# Side-chain swaps in a minibinder against an acyl-CoA thioester hydrolase

The target is an acyl-CoA thioester hydrolase from Micrococcales.

Target sequence: MSDHPSSSSRFTAKIGLRWGDMDAYGHVNNVQYHRLLEEARIRAFSHWFHASGSERMLRSGVLLARQEIEFLSQLTYRPEPVSIEMWITRIGGASWEMAYDIGDPDSETVYARAESTLVAFDTAAQRPRKLGEDERSALRAYLGEPAAMRRRR

Starting binder: GAIKHILAYQNDEVDNVILVIVVDEDGKVTAFVIDLDDDDREFIDAELIFSEGNIHKFRFRDRDGDLFVITVTVFDDGTIEATVELESRN

Predicted structure:
Amino acid sequence: MSDHPSSSSRFTAKIGLRWGDMDAYGHVNNVQYHRLLEEARIRAFSHWFHASGSERMLRSGVLLARQEIEFLSQLTYRPEPVSIEMWITRIGGASWEMAYDIGDPDSETVYARAESTLVAFDTAAQRPRKLGEDERSALRAYLGEPAAMRRRR
Amino acid sequence: GAIKHILAYQNDEVDNVILVIVVDEDGKVTAFVIDLDDDDREFIDAELIFSEGNIHKFRFRDRDGDLFVITVTVFDDGTIEATVELESRN
């Protein structure tokens, strides 16, 4: 499913579930959703920034400033991975926002939706840094509409 | 290495900012502000205006020219607390 014009792209990572991620009722523990999103985000950054020559992003650091998750359907353990679809919703000077859908491969089921705000960081200088034009171009290829979150500021 | 603290912050007087607070190994504290409503601005390097013991204060000016003070308290376990208050309107 796409809620953006056909000229935009989303990146999808397949992330395996772990039995230890389950709570006593057999559902993915809410805390573990953050781990799933982080793993997916790392794969997306590797894909997005490798082609642009932006290994700087991977080595310089990225800070997670904010993350919001809405739980839409219960996710229980299974050996098959979930699909985490990711795209960009805003690009600033030193920050960007991205959205996530956690669902099934080849299905319209969505277990959770999320949004994150990320900050580019310079580990050597210990300060935020400006996104380079190559990085901005890589992010722009995945620019789309905000996730359909129930609550807005 | 340095410890980085990142806070999404808002209150009645300041909207939609990210505070990036860095505490280095020597205990030096620096503060940066990213205004989420201002896509033109990369970040603000907030000015240190007070530092005594575990309390550090920084000043920044937003896009409208309003002045704000960030108060950072650094605890022994490496955690921090931060508040932002309006100092004056432009």

All structures and changes in binding described here are predicted, and none has been measured.

## Step 1: p.Phe32Met

In the model, p.Phe32Met appears to compromise binding. On the binder's third strand, Phe32 rests against the target's Arg127 and Pro128. Methionine reaches both, though binder Val22 loses target Phe121. A flexible chain probably supports this patch less well than a flat ring, and Phe32 stays.

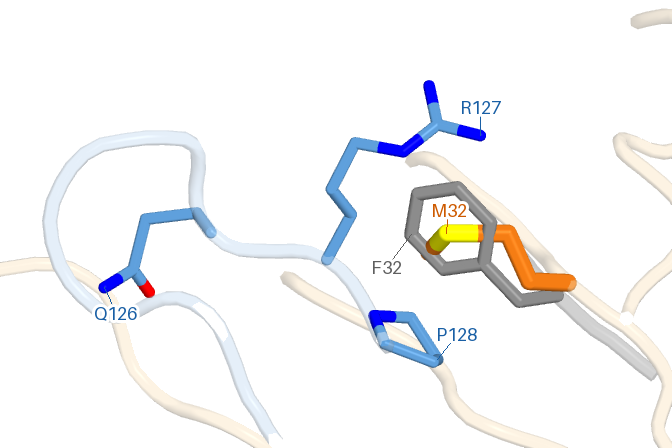
p.Phe32Met beside target Gln126, Arg127 and Pro128, with the old side chain gray, the new one orange and target residues blue. In every panel, a dashed line is a polar contact in that particular model; the discussion ignores those that don't recur across predictions.

## Step 2: p.Val22Gln

The computed verdict on p.Val22Gln is detrimental. Val22, on the binder's second strand, lies against target Phe121 and Gln126. Glutamine adds a hydrogen bond to the Gln126 backbone but gives up Phe121, and binder Ala2 and Ile6 also shed contacts. The polar bond seems not to repay the lost packing.

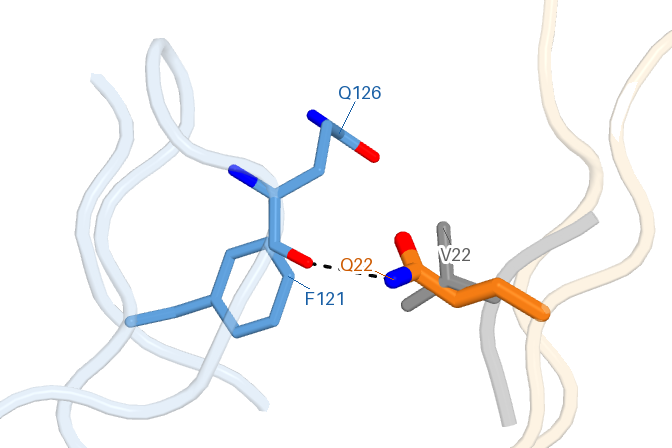
p.Val22Gln with target Phe121 and Gln126.

## Step 3: p.Asn16Asp

As a result of p.Asn16Asp, predicted affinity is neither gained nor lost. Neither residue makes a lasting contact with the target from this binder loop. Binder Ile6 slips off target Leu64 and Val119 at no evident cost, and the starting design remains the current lead.

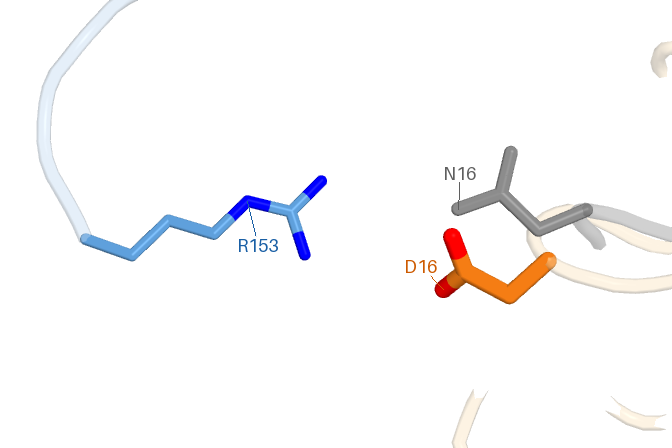
p.Asn16Asp with target Arg153.

## Step 4: p.Phe43Tyr

Once p.Phe43Tyr is introduced, the binder is modelled as neither tighter nor weaker. Phe43 sits in a binder loop against target Pro128 and Arg129, and tyrosine retains only Pro128. The hydroxyl finds no partner, and the swap is dropped.

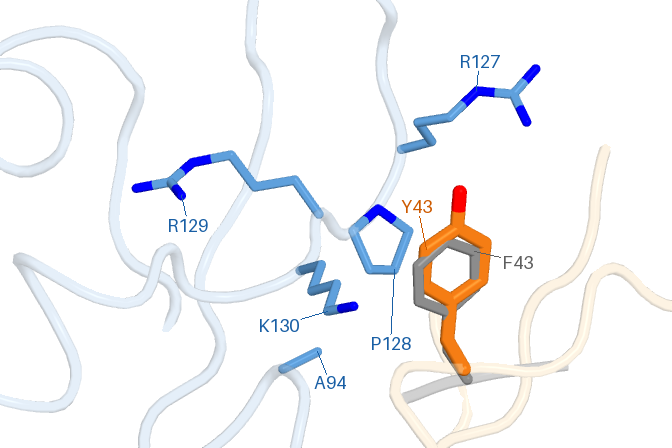
p.Phe43Tyr with target Ala94 and Arg127 through Lys130.

## Step 5: p.Arg41Gly

With p.Arg41Gly in place, the binder is predicted to outperform the current lead by a wide margin. Arg41, in the same loop, only grazes target Gly93, and glycine just brushes Gly93, Ala94 and Lys130. The larger change is at the binder's N-terminus: the Gly1 backbone hydrogen-bonds to target Gln126 and Ile3 settles on target Phe121 and Thr123, while Ala2 and Lys4 release their contacts.

The contacts at position 41 do not explain the gain. Glycine may let the loop bend more easily, or it may help to remove a positive charge near target Arg90 and Lys130. This design becomes the current lead.

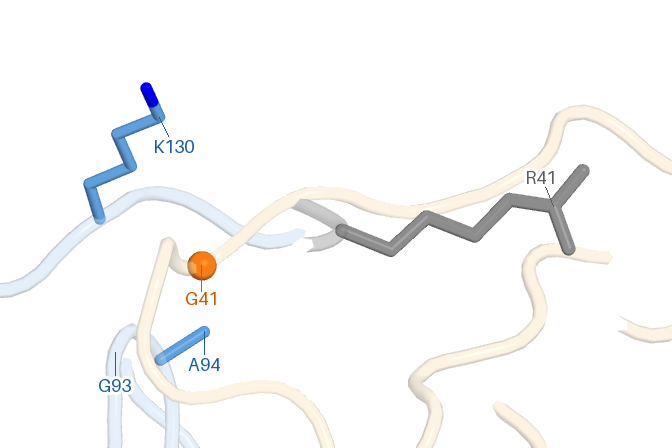
p.Arg41Gly with target Gly93, Ala94 and Lys130, the old binder laid onto the new pose.

## Step 6: p.Phe32Ser

Predicted binding after p.Phe32Ser is much weaker. Serine still touches target Pro128 but loses Arg127, and the binder shifts on the target. Its Gly1 and Ile3 come away as Lys4 and Ile6 pick up contacts. A small polar group presumably cannot fill the space the ring leaves.

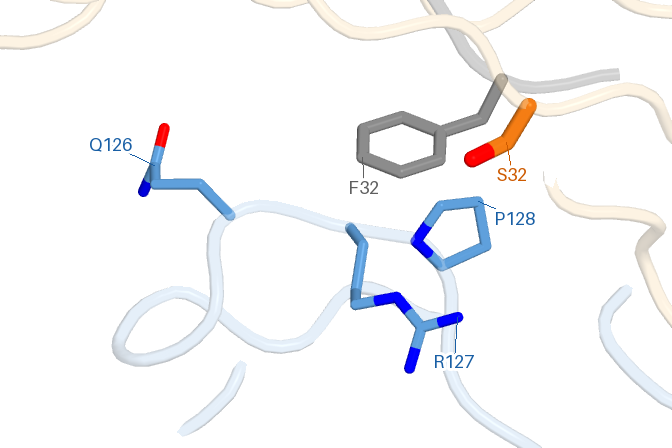
p.Phe32Ser with target Gln126, Arg127 and Pro128.

## Step 7: p.Phe43Tyr alongside Gly41

On this background, p.Phe43Tyr appears to compromise modelled binding. Tyrosine keeps target Pro128 and Arg129 and adds a hydrogen bond to Arg127. However, the binder's Gly1 and Ile3 lose their hold and Ala2 and Lys4 return to the target, much as in the starting design. A swap that was neutral before may now cost something because it undoes the new N-terminal arrangement.

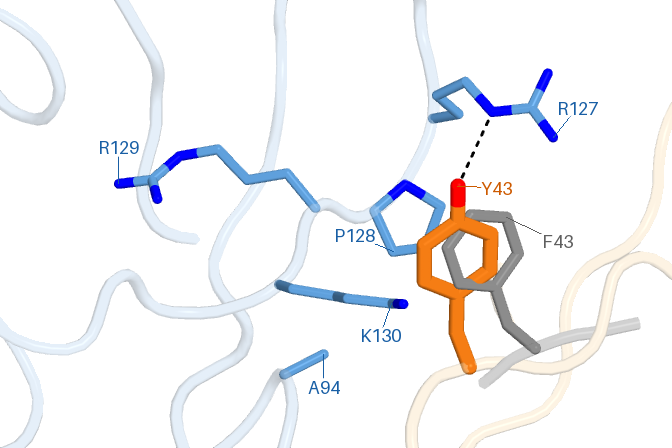
p.Phe43Tyr in the Gly41 binder, with target Ala94 and Arg127 through Lys130.

## Step 8: p.Ile6Met

The p.Ile6Met variant comes out as inconsequential in the prediction. From the binder's first strand, either side chain covers target Leu63 and Phe121, although binder Val20 loses Leu63 after the swap. This greasy patch seems to accept either shape, and Ile6 stays.

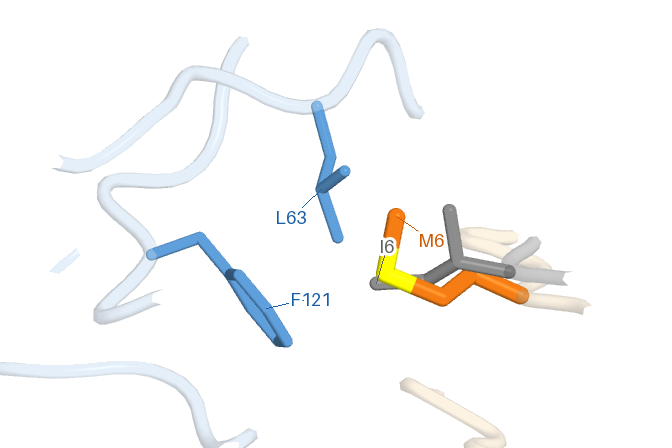
p.Ile6Met with target Leu63 and Phe121.

## Step 9: p.Phe43Pro

As a result of p.Phe43Pro, the binder gains predicted affinity. Proline keeps target Pro128 and Arg129 and also reaches Ala94. Nearby, binder Ile34 gains Ala94 too, Asp39 forms a salt bridge with target Arg90, and the Asp40 backbone hydrogen-bonds to target Lys130. Binder Ile3 gives up target Thr123.

Proline restricts the backbone, so it plausibly holds the loop in a shape that seats several neighbors at once. The current lead now carries both Gly41 and Pro43.

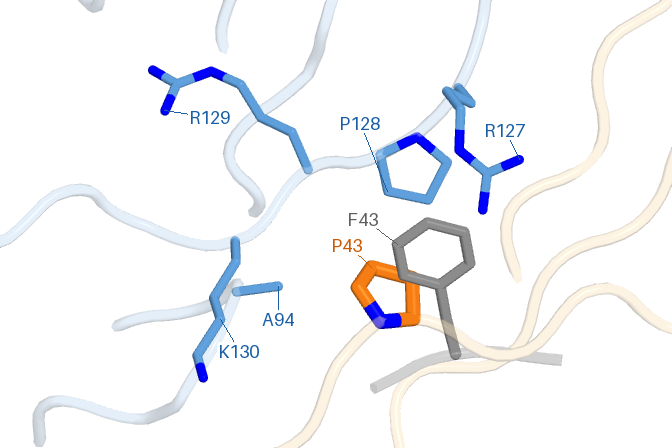
p.Phe43Pro with target Ala94 and Arg127 through Lys130.

## Step 10: p.Asp62Asn

Once p.Asp62Asn is introduced, the binder is expected to be no tighter and no weaker. This position on its fifth strand has no stable target contact with or without the charge, and the swap is not kept.

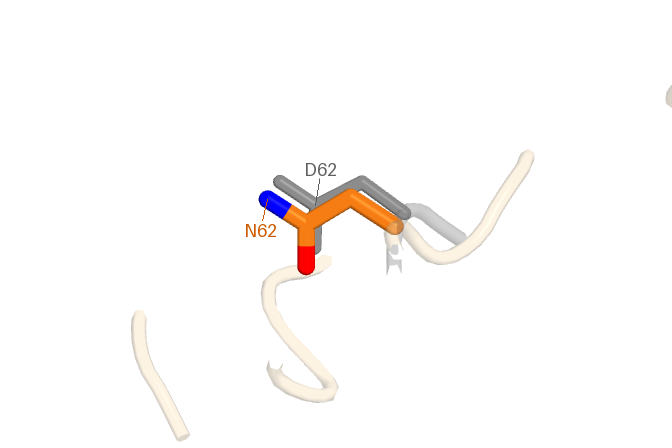
p.Asp62Asn, with no target residue close enough to draw.

## Step 11: p.Ile18Val

With p.Ile18Val in place, the binder matches the current lead in predicted binding. Valine is a carbon shorter but still meets target Ala65 and Val119 from the second strand, and binder Ile34 picks up target Pro128. The extra carbon looks dispensable, though Ile18 is retained.

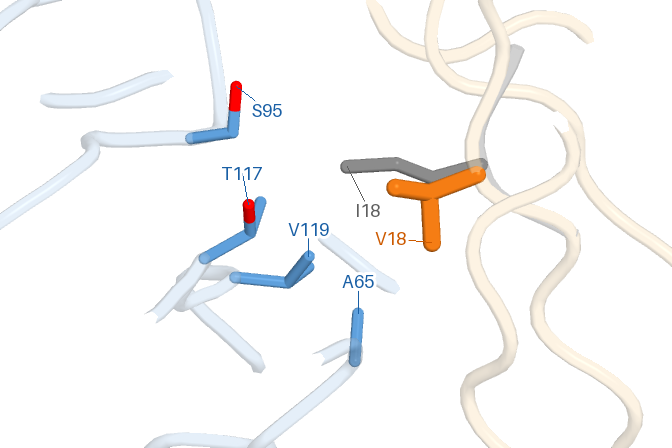
p.Ile18Val with target Ala65, Ser95, Thr117 and Val119.

## Step 12: p.Pro43Val

Computed binding after p.Pro43Val is weaker. Valine holds target Pro128 and Arg129 but misses Ala94. Binder Gly1 loses its bond to target Gln126, and Ile3 and Ile6 leave target Phe121, despite new contacts from Val22 and Ile34. Since valine is also small and nonpolar, proline's advantage probably lies in its ring and constrained backbone.

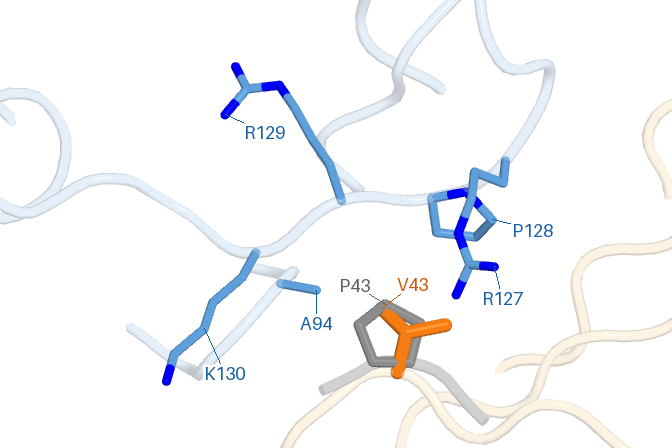
p.Pro43Val with target Ala94 and Arg127 through Lys130.

## Step 13: p.Phe32Leu

By the prediction, p.Phe32Leu compromises binding severely. Leucine touches target Arg127 and Pro128 just as phenylalanine does, yet binder Gly1 and Ile3 detach while Lys4, Ile6 and Ile34 gain contacts. Taken with methionine and serine, this suggests that hydrophobicity alone is not enough here and that the broad aromatic face matters.

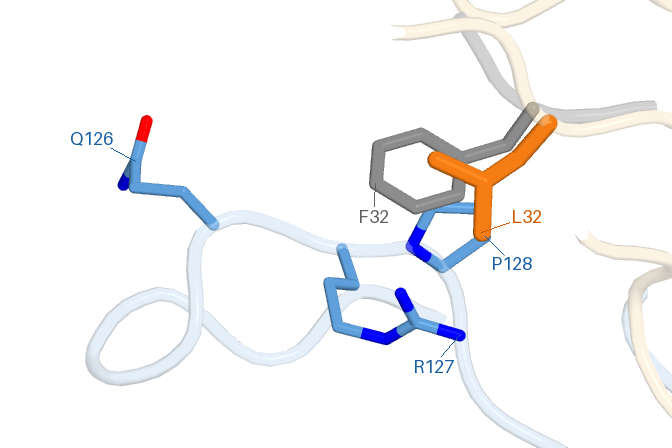
p.Phe32Leu with target Gln126, Arg127 and Pro128.

## Step 14: p.Glu42Lys

The modelled verdict on p.Glu42Lys is inconsequential. In the current lead, this binder loop residue lies against target Lys130 without the starting design's salt bridge, and lysine does the same. Indifference to charge reversal suggests a contact made mostly by the side chain's carbons. Glu42 stays.

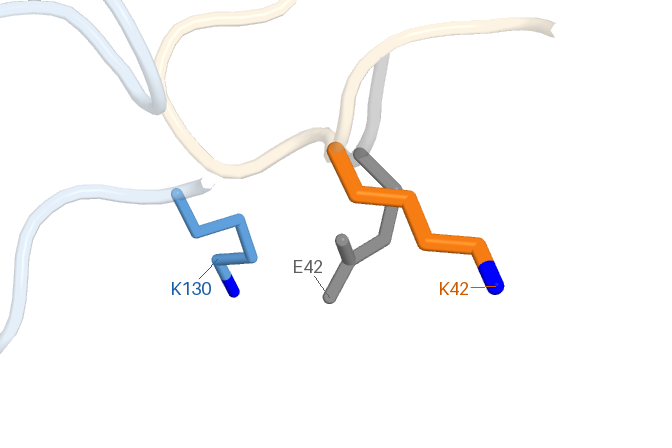
p.Glu42Lys with target Lys130.

## Step 15: p.Asp45Gln

With p.Asp45Gln, expected affinity is neither gained nor lost. Asp45, in a binder loop, forms a salt bridge with target Arg127, which glutamine hardly reaches. The ion pair seems to add little, perhaps because water competes for both charges. The current lead is unchanged.

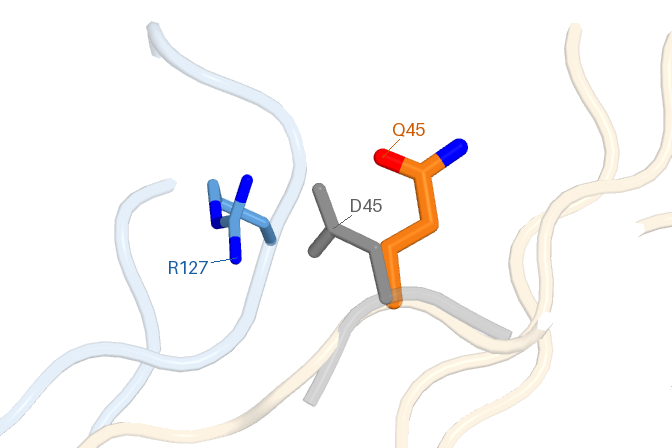
p.Asp45Gln with target Arg127.

## Step 16: p.Gln10Arg

Once p.Gln10Arg is introduced, the design becomes a weaker binder in the model. Gln10, on its first strand, pairs backbone to backbone with target Ala65, hydrogen-bonds to Arg66 and Thr117, and nestles against all three. Arginine trades this network for a salt bridge with target Glu97 and puts a positive charge beside Arg66.

Binder Gly1 and Ile3 also let go, although the Asp39 backbone gains a bond to target Arg136. Lost hydrogen bonds and charge repulsion likely outweigh the gains, and Gln10 stays.

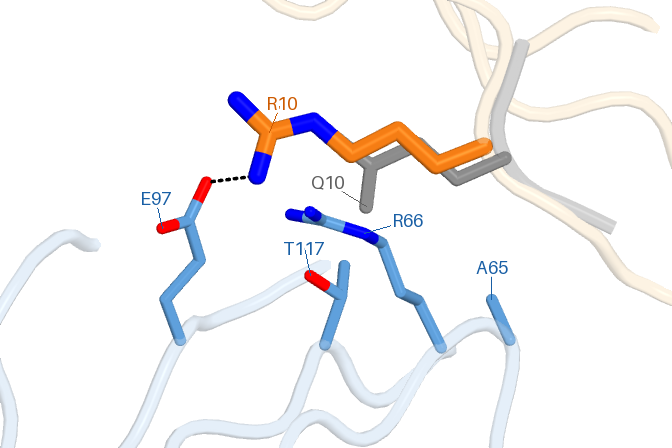
p.Gln10Arg with target Ala65, Arg66, Glu97 and Thr117.

## Step 17: p.Glu42Gln

With p.Glu42Gln in place, the binder is predicted to match the current lead. Glutamine keeps the contact with target Lys130, while the backbone of binder Leu36 loses a hydrogen bond to target Arg90. Negative, positive and neutral side chains all fare alike here, and the swap is set aside.

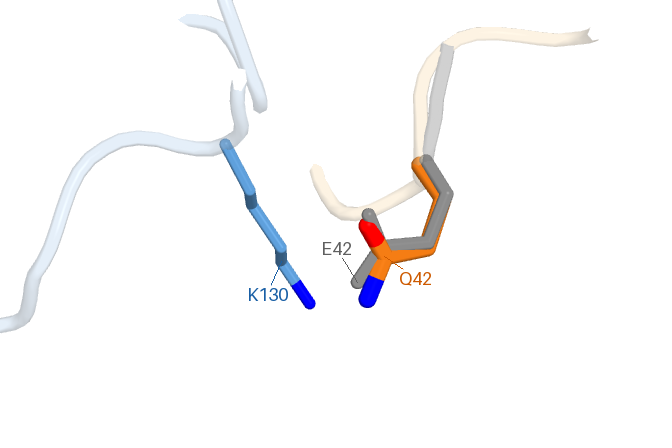
p.Glu42Gln with target Lys130.

## What the target wants from a binder

The best design overall carries p.Arg41Gly and p.Phe43Pro. It is predicted to bind far better than the starting design, with a confidently modelled interface.

Final binder: GAIKHILAYQNDEVDNVILVIVVDEDGKVTAFVIDLDDDDGEPIDAELIFSEGNIHKFRFRDRDGDLFVITVTVFDDGTIEATVELESRN

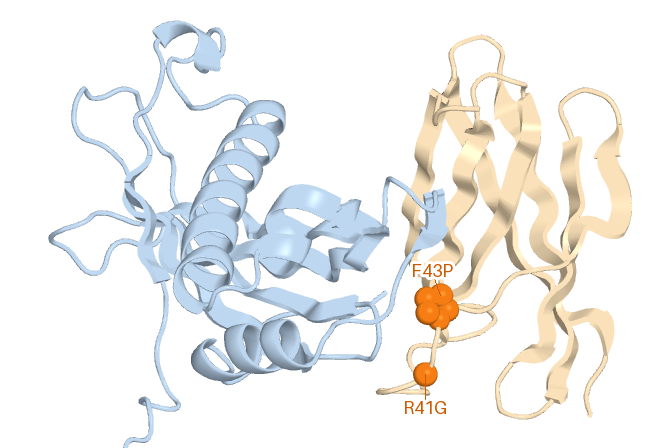
The whole final complex, with the target pale blue, the binder pale orange and the side chains that differ from the start as orange spheres.

The predictions favor nonpolar side chains over the target's strands, with binder Ile3, Ile6, Ala8, Ile18, Val20, Val22 and Ile34 together covering target Leu63, Ala65, Val119 and Phe121. Methionine at 6 or valine at 18 is tolerated. Binder position 32 is stricter, preferring phenylalanine against target Arg127 and Pro128. Glutamine at binder position 10 supplies hydrogen bonds to target Ala65, Arg66 and Thr117.

In the binder loop facing target Gly93, Ala94 and Pro128 through Lys130, the predictions favor glycine at 41 and proline at 43, probably for the backbone shape they allow, with Asp39 paired to target Arg90. Charge matters little at binder positions 16, 42, 45 and 62 in the swaps tried.

The predictions argue against methionine, leucine or serine at binder position 32, glutamine at 22, arginine at 10, and tyrosine or valine at 43. After Gly41 arrives, every swap predicted to weaken binding also pulls binder Gly1 and Ile3 off target Gln126 and Phe121, so those contacts look worth preserving. A new hydrogen bond or salt bridge does not appear to pay when it displaces existing packing.